# A minibinder for lumazine synthase

A phenylalanine projects from a helix of 6,7-dimethyl-8-ribityllumazine synthase from Herpetosiphon aurantiacus, flanked by isoleucines, acidic side chains and a loop. A 93-residue minibinder is modelled against this site. All structures and effects here are computational predictions, and none is confirmed by experiment.

Target sequence: MNVIEGNLIGTGLRVAIVIARWNDFIGGNLLEGAVNTLKRHGVNDDDISVAWCPGSYEIPLVVKKIAERGQHDAIITLGAVIRGATSHYEVVVNAVSSGVTKVMHDTGIPVLLGVLTTDTIEQAIERAGTKAGNKGSECAVAAIEMANLLKQL

Starting binder: GKEEEEEEEEELEDELEFYRKFIRKAQRKIKRLEKSIKKLKSKKDKDDGYDEYVYYELKEKLKYIKEYLKRAIKMYKKALKELEELEEDEDDQ

Computed backbone of the complex, before any changes:
């Protein structure tokens, strides 16, 4: 049996982070988790790029532009979308998930979905660094693994 | 058992530390936003470069940071009460 796996060694990887400014207090905790985790796995600070956009709805376009330039091994998306008045929440969530997925498949660059989608503010806080973990940190590990896996394929 | 309760206590203590840091960060952000808003309000009163988009953007940001602070304080108090109740149950054994 031939097992193909990505290791968690970040040395030499170039990682872009696309983060929504809306709810940036939550997003900042996610960013902190992502950057710290990338560095702990050997990603050079100079090889981490951070692009801020106004809201989560804009994330797929920024991801598309970054991915098309081919200068990164993985892209992490970060943000928080908390349910408020009804249909707007679902529009934003669907646009983000669909748009990020399409970019990843169109370009072959792994795009990690770290945009929190929660019903409450409490849930978002819990996912930004409590015992429920830090989604930004989780995405950083996955980004390294995916980048290394794809280099073997 | 006793070991499981000690692990639960440790988890609650870690959770409380996270909320303390989160609350402190929120309070600092609120102070900075209030200062920035006051500075823009002063410019508006003098009619010398007021930017209405920036003013209202900062006001909206302040509103939601205050809501996060309120919720984090409530979560902190709940976790603290849970820890105190767990410690009391141990003493009653």
């Amino acid at each position: 049996m031939n097992v193909i796996e990505g290791n968690l060694i970040g040395t030499g990887l170039r990682v872009a982070i696309v983060i929504a400014r809306w709810n940036d207090f939550i997003g900042g905790n996610l960013l902190e988790g992502a950057v710290n985790t990338l560095k702990r796995h050997g990603v050079n600070d100079d090889d981490i790029s951070v692009a801020w956009c106004p809201g989560s709805y804009e994330i797929p376009l920024v991801v598309k532009k970054i991915a098309e330039r081919g200068q990164h091994d993985a892209i992490i998306t970060l943000g928080a979308v908390i349910r408020g008045a009804t249909s707007h929440y679902e529009v934003v969530v669907n646009a983000v998930s669909s748009g990020v997925t399409k970019v990843m498949h169109d370009t072959g660059i792994p795009v990690l979905l770290g945009v929190l989608t929660t019903d409450t503010i409490e849930q978002a806080i819990e996912r930004a660094g409590t015992k429920a973990g830090n989604k930004g940190s989780e995405c950083a590990v996955a980004a390294i693994e995916m980048a290394n896996l794809l280099k073997q394929l | 058992g006793k070991e499981e309760e000690e692990e639960e206590e440790e988890e609650l203590e870690d959770e409380l530390e996270f909320y303390r840091k989160f609350i402190r960060k929120a309070q600092r952000k609120i102070k900075r936003l209030e200062k920035s808003i006051k500075k823009l309000k002063s410019k508006k009163d003098k009619d010398d470069g007021y930017d209405e988009y920036v003013y209202y953007e900062l006001k909206e940001k302040l509103k939601y940071i205050k809501e996060y602070l309120k919720r984090a304080i409530k979560m902190y108090k709940k976790a603290l009460k849970e820890l105190e109740e767990l410690e009391e149950d141990e003493d009653d054994q």

Initially, the binder's F22, K25 and A26 (helix 1) and I65 (helix 2) surround target F25. Each step mutates the parent, meaning the best binder so far.

## Step 1: M75E

When M75E is introduced into the parent, predicted binding declines. The helix 2 methionine lies against target E122, I125 and E126, whereas the variant has no reliable pose. A carboxylate probably suffers between two glutamates and covers the isoleucine poorly. M75 stays.

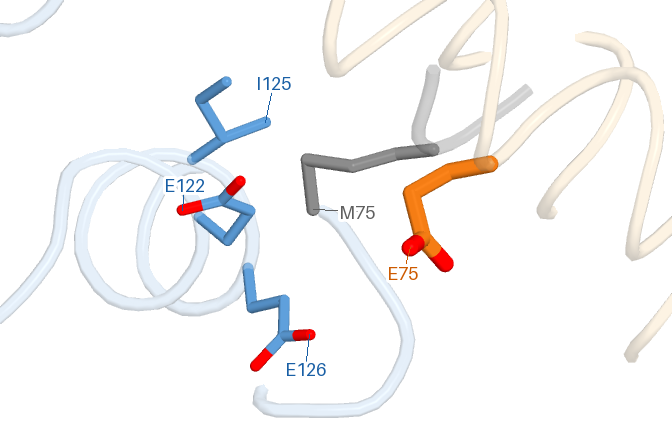
M75E near target E122, I125 and E126, with the old side chain gray, the new one orange and target residues blue. Only one of the repeated predictions is pictured each time, with dashes for its possible hydrogen bonds; the text goes by what most predictions agree on, which may be fewer bonds.

## Step 2: E11D/K29R/Y64N

The predicted affinity of E11D/K29R/Y64N, set against the parent, comes out about even. On helix 1, D11 and R29 form new salt bridges to target K131 and D24, respectively. Position 64, on helix 2, only grazes target W22 either way, and binder Y68 loses target I82. The bridges bring no net gain, and the parent stands.

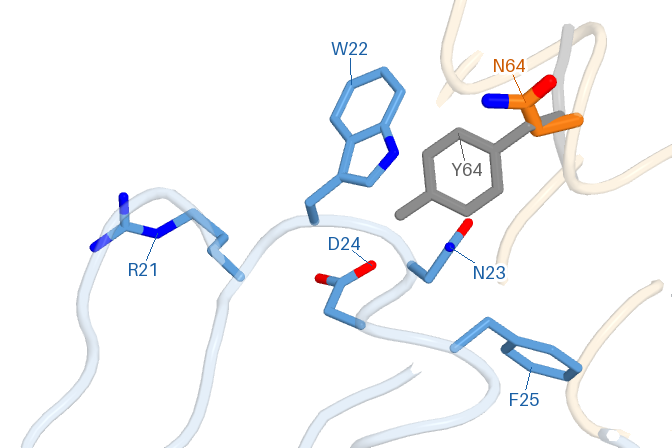
Y64N beside target W22, N23 and D24.

## Step 3: F22M/A26E

Change: F22M/A26E. Predicted hold on the target: looser. M22 keeps target F25 and I125 but loses I26, while E26 meets target F25 as alanine does. Binder K25 loses its salt bridge to target E32. Either the missing ring or a charge against a nonpolar surface could be responsible, and both mutations are dropped.

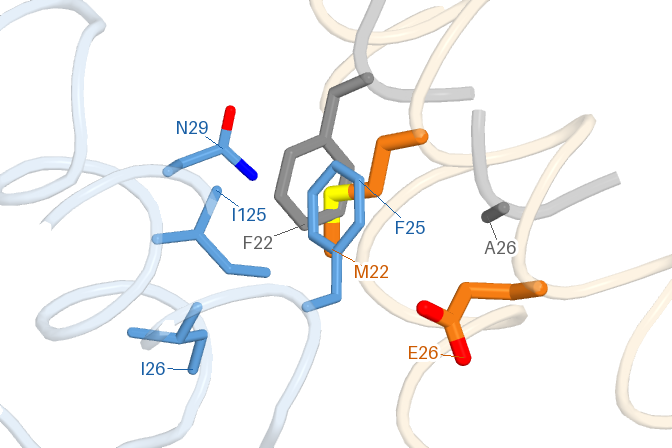
F22M/A26E with target F25, I26 and I125.

## Step 4: E11D/Y19F/Y64N

With E11D/Y19F/Y64N in the parent, predicted binding holds steady. F19, on helix 1, rests on target T130 just as tyrosine does, so the hydroxyl seems dispensable. Neither D11 nor N64 makes a lasting contact. The parent is unchanged.

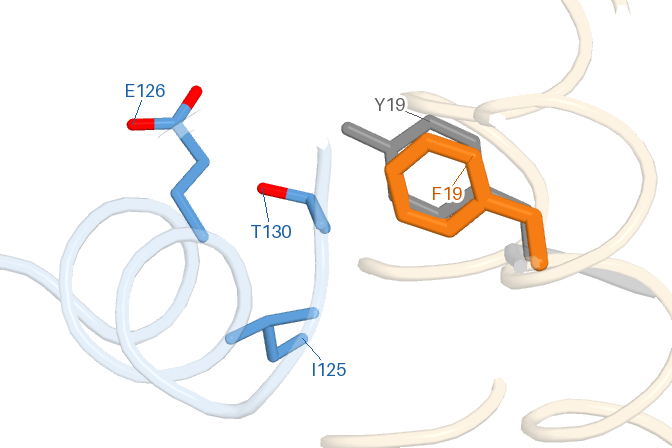
Y19F near target I125, E126 and T130.

## Step 5: K29R/R71V

In predicted affinity, K29R/R71V comes out ahead. R29 turns a glancing contact with target D24 into a salt bridge. On helix 2, V71 gives up arginine's bridge to target E122 but still lies against I121 and E122. K29R also appears in the neutral step 2, hinting that a compact nonpolar residue at 71 matters more, though neither mutation is isolated. This variant becomes the parent.

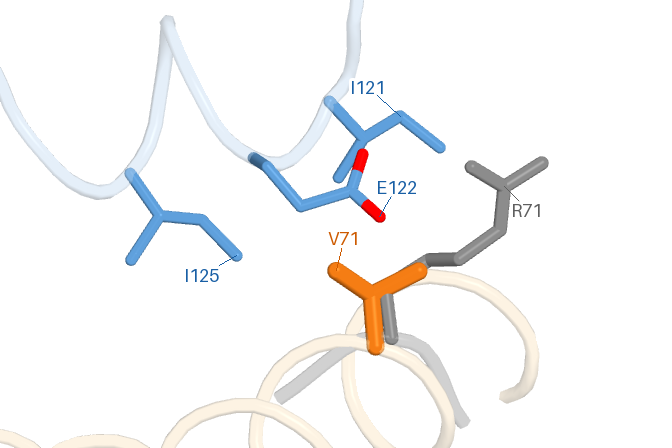
R71V against target I121, E122 and I125.

## Step 6: E15N/K61E/A72S

Change: E15N/K61E/A72S. Predicted hold: neither tighter nor looser. N15, on helix 1, keeps its contact with target K131 and adds a hydrogen bond to its backbone, while binder D14 pairs with that lysine's charge. On helix 2, the previously unengaged position 61 puts a like charge near target D24, and S72, like alanine, only brushes target I125. Gains and repulsion may cancel, and nothing is carried forward.

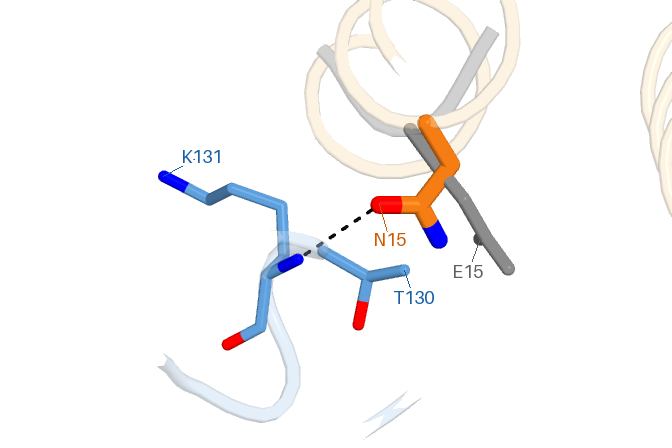
E15N beside target T130 and K131.

## Step 7: F22V

When F22V enters the parent, predicted binding declines. Phenylalanine spans target F25, I26 and I125, but valine reaches only F25. Together with step 3, this suggests that the hydrophobic patch needs a large ring. F22 stays.

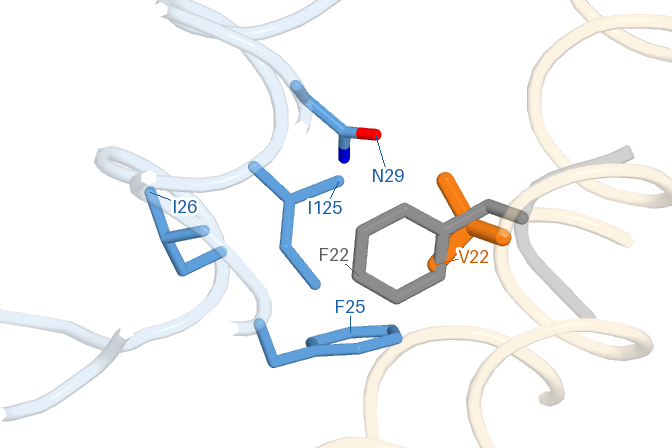
F22V with target F25, I26 and I125.

## Step 8: A72K

The computed affinity of A72K falls behind the parent's. Alanine scarcely meets target I125. Lysine hydrogen-bonds to target N29, but binder F22 leaves target F25 and I26 for G28 and E32. The long side chain apparently disrupts the central packing, so A72 is retained.

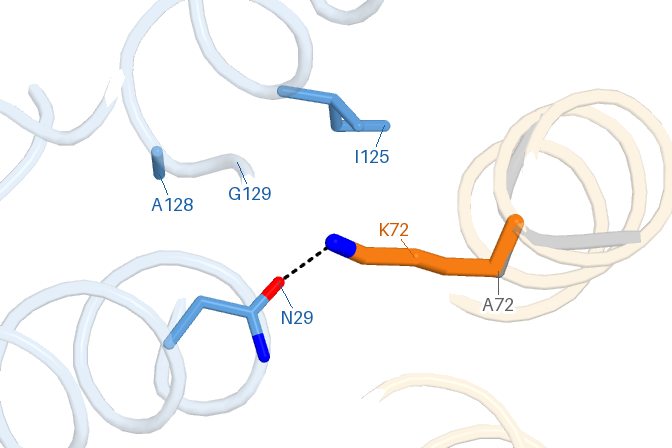
A72K near target N29 and I125, with the old binder laid onto the new pose.

## Step 9: Y68I

Change: Y68I. Predicted hold: tighter. The helix 2 tyrosine hydrogen-bonds to target N23 and contacts I26 and I121. Isoleucine gives up the bond, keeps both nonpolar contacts and adds target F25, although binder F22 loses target I26. A branched aliphatic residue seems to fit this patch better, and Y68I joins the parent.

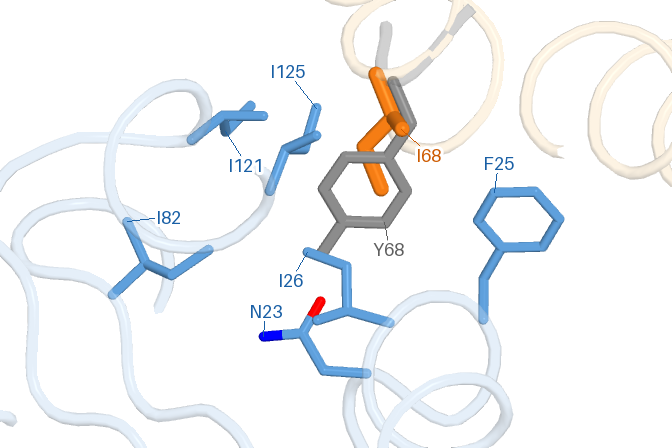
Y68I among target N23, F25, I26 and I121.

## Step 10: F18R/K25M/R29L

When F18R/K25M/R29L is introduced on helix 1, predicted binding improves. F18 lies along the target's A128–T130 loop, whereas R18 sits on T130 and hydrogen-bonds to its backbone. M25 and L29 surrender salt bridges to target E32 and D24. Both contact target F25, and M25 also reaches N29.

Binder K21 takes over the E32 bridge, F22 gains target T130, V71 gains target I125, and I68 loses target I121. The loop bond and the more nonpolar rim around target F25 may both contribute. All three mutations are carried forward.

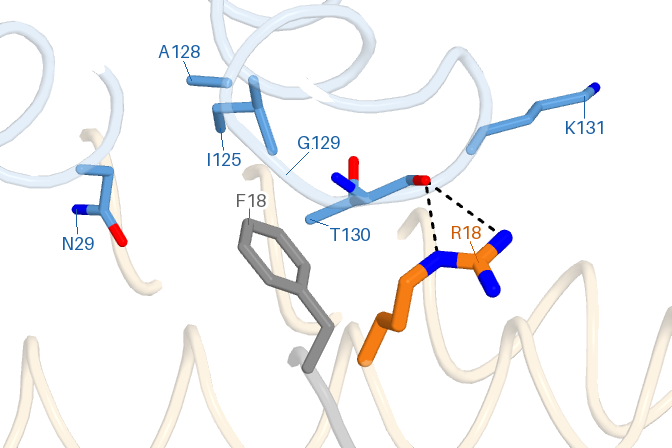
F18R beside target A128, G129 and T130.

## Step 11: R18F/K61M/Y64N

The predicted affinity of R18F/K61M/Y64N comes out far behind, and the pose shifts. F18 returns to the loop without the backbone bond. In this parent, K61 bridges to target D24 and Y64 hydrogen-bonds to target N23. M61 instead lies on target W22, which N64 only skims. Several polar anchors vanish together, so none can be singled out. The variant is discarded.

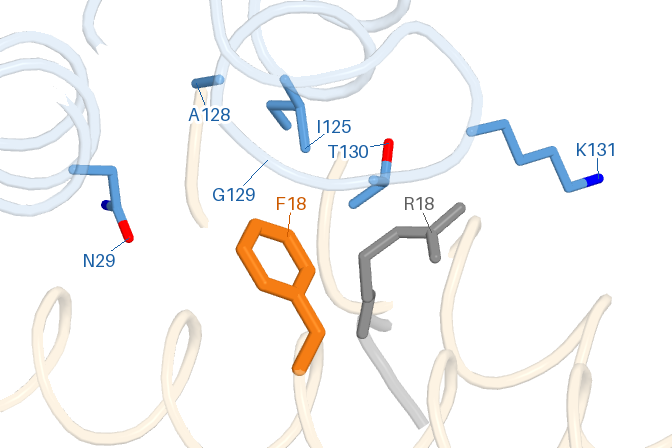
R18F near target I125, G129 and T130.

## Step 12: R18F/Y64N/D91A

Change: R18F/Y64N/D91A. Predicted hold: looser. The hydrogen bonds to target T130 and N23 again disappear, while position 91, late in helix 2, has no stable contact either way. Binder F22, L29 and V71 lose target T130, F25 and I125, respectively, suggesting poorer seating overall. The parent stands.

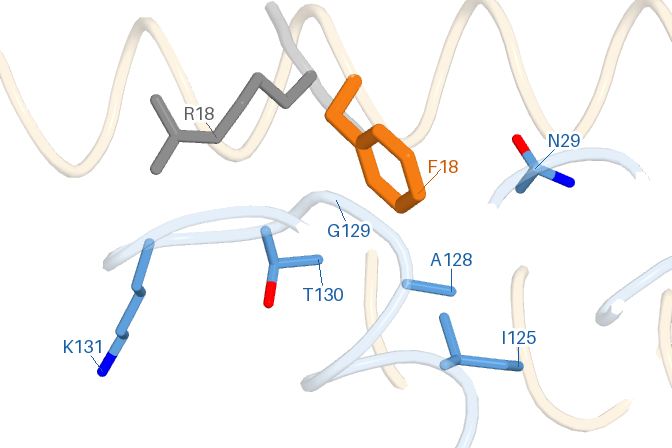
R18F with target A128, G129 and T130.

## Step 13: R18F

With R18F alone, predicted binding declines sharply. The ring touches target G129 and T130 but cannot donate a hydrogen bond. Binder F22 again loses target T130, and V71 loses target I125. This isolates arginine's value in this parent, probably as a loop anchor that also positions its neighbours. R18 stays.

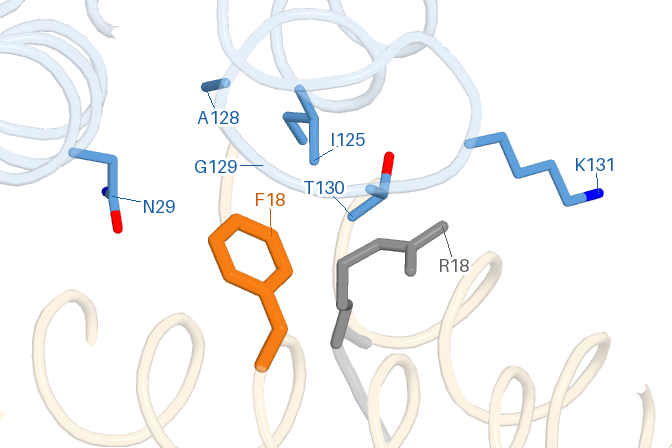
R18F against target G129 and T130.

## Step 14: R18E/Y19W

In computed affinity, R18E/Y19W falls far behind. E18 only grazes target G129, and its carboxylate cannot replace arginine as a donor. W19 adds target I125 to the T130 contact, while binder M75 loses I125. The missing anchor is a likely cause, though tryptophan's bulk may contribute. Neither mutation is kept.

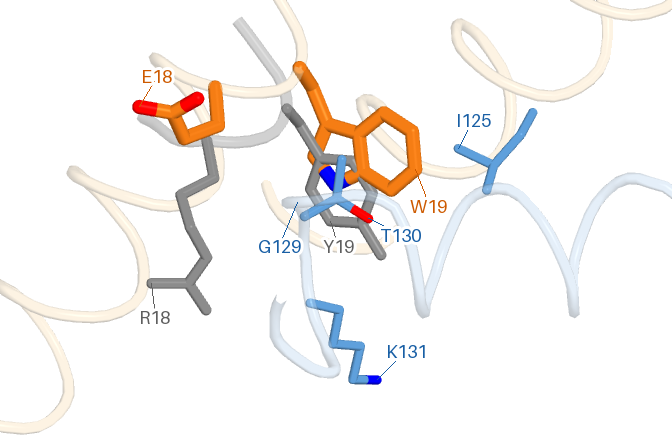
R18E/Y19W near target I125, G129 and T130.

## Step 15: A26S

Change: A26S. Predicted hold: looser. Both side chains touch target F25, so the contacts do not explain the loss. As with glutamate in step 3, a polar group may sit poorly against the ring. A26 stays.

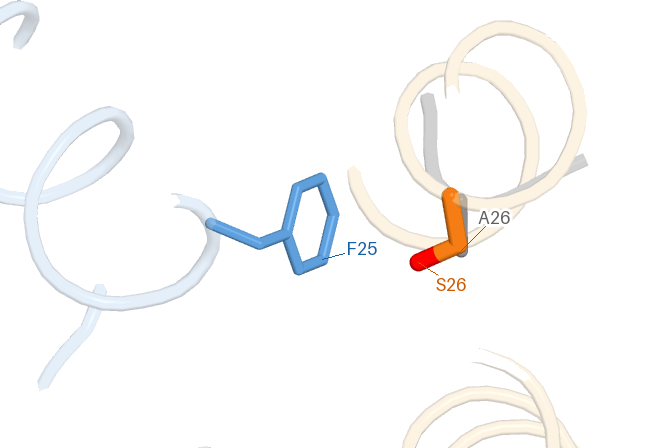
A26S beside target F25.

## Step 16: E15N/R18F

When E15N/R18F is introduced, predicted binding declines. N15 adds its backbone bond to target K131, and F18 spreads over target I125 and A128–T130. The T130 bond goes, along with the same F22 and V71 contacts as in step 13. The drop is milder than with R18F alone, so N15 may partly compensate. The parent is retained.

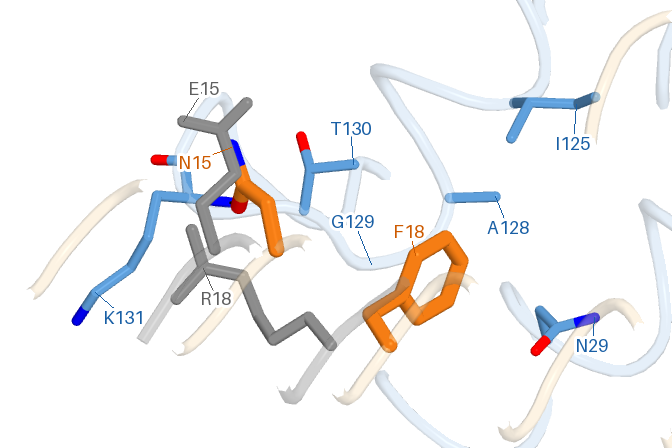
E15N/R18F with target I125, T130 and K131.

## The resulting design

The best design is that of step 10, carrying F18R/K25M/K29L/Y68I/R71V relative to the start. It is predicted to bind far better than the starting binder, with a confidently modelled interface.

Final binder: GKEEEEEEEEELEDELERYRKFIRMAQRLIKRLEKSIKKLKSKKDKDDGYDEYVYYELKEKLKYIKEILKVAIKMYKKALKELEELEEDEDDQ

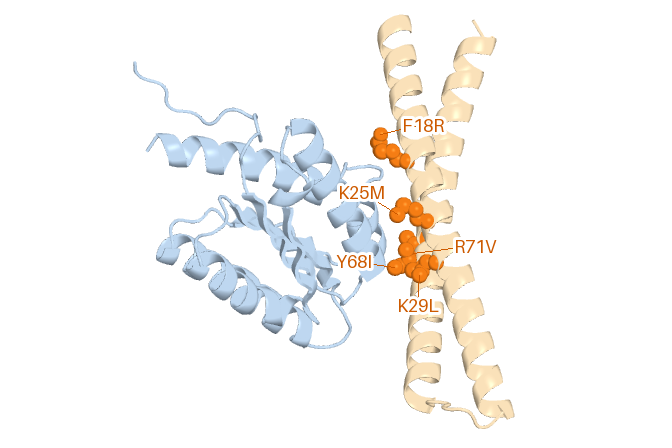
The final complex, with the target pale blue, the binder pale orange and side chains that differ from the start as orange spheres.

## What this target wants

The predictions favor a nonpolar enclosure for target F25, built from binder F22, M25, A26, L29, I65 and I68. Position 22 does best with a large ring that also reaches target I26 and I125, position 26 with alanine, and position 68 with a branched aliphatic side chain. Binder V71 and M75 extend this surface along the target's I121–E126 stretch.

At the loop, the predictions favor arginine at binder position 18, bonded to the backbone of target T130. Binder K21, K61 and Y64 supply polar contacts to target E32, D24 and N23, though their individual worth is untested.

The models argue against phenylalanine or glutamate in place of binder R18, a smaller residue at 22, polar groups at 26, lysine at 72 and an acid at 75. Extra salt bridges at the edge do not reliably improve predicted binding.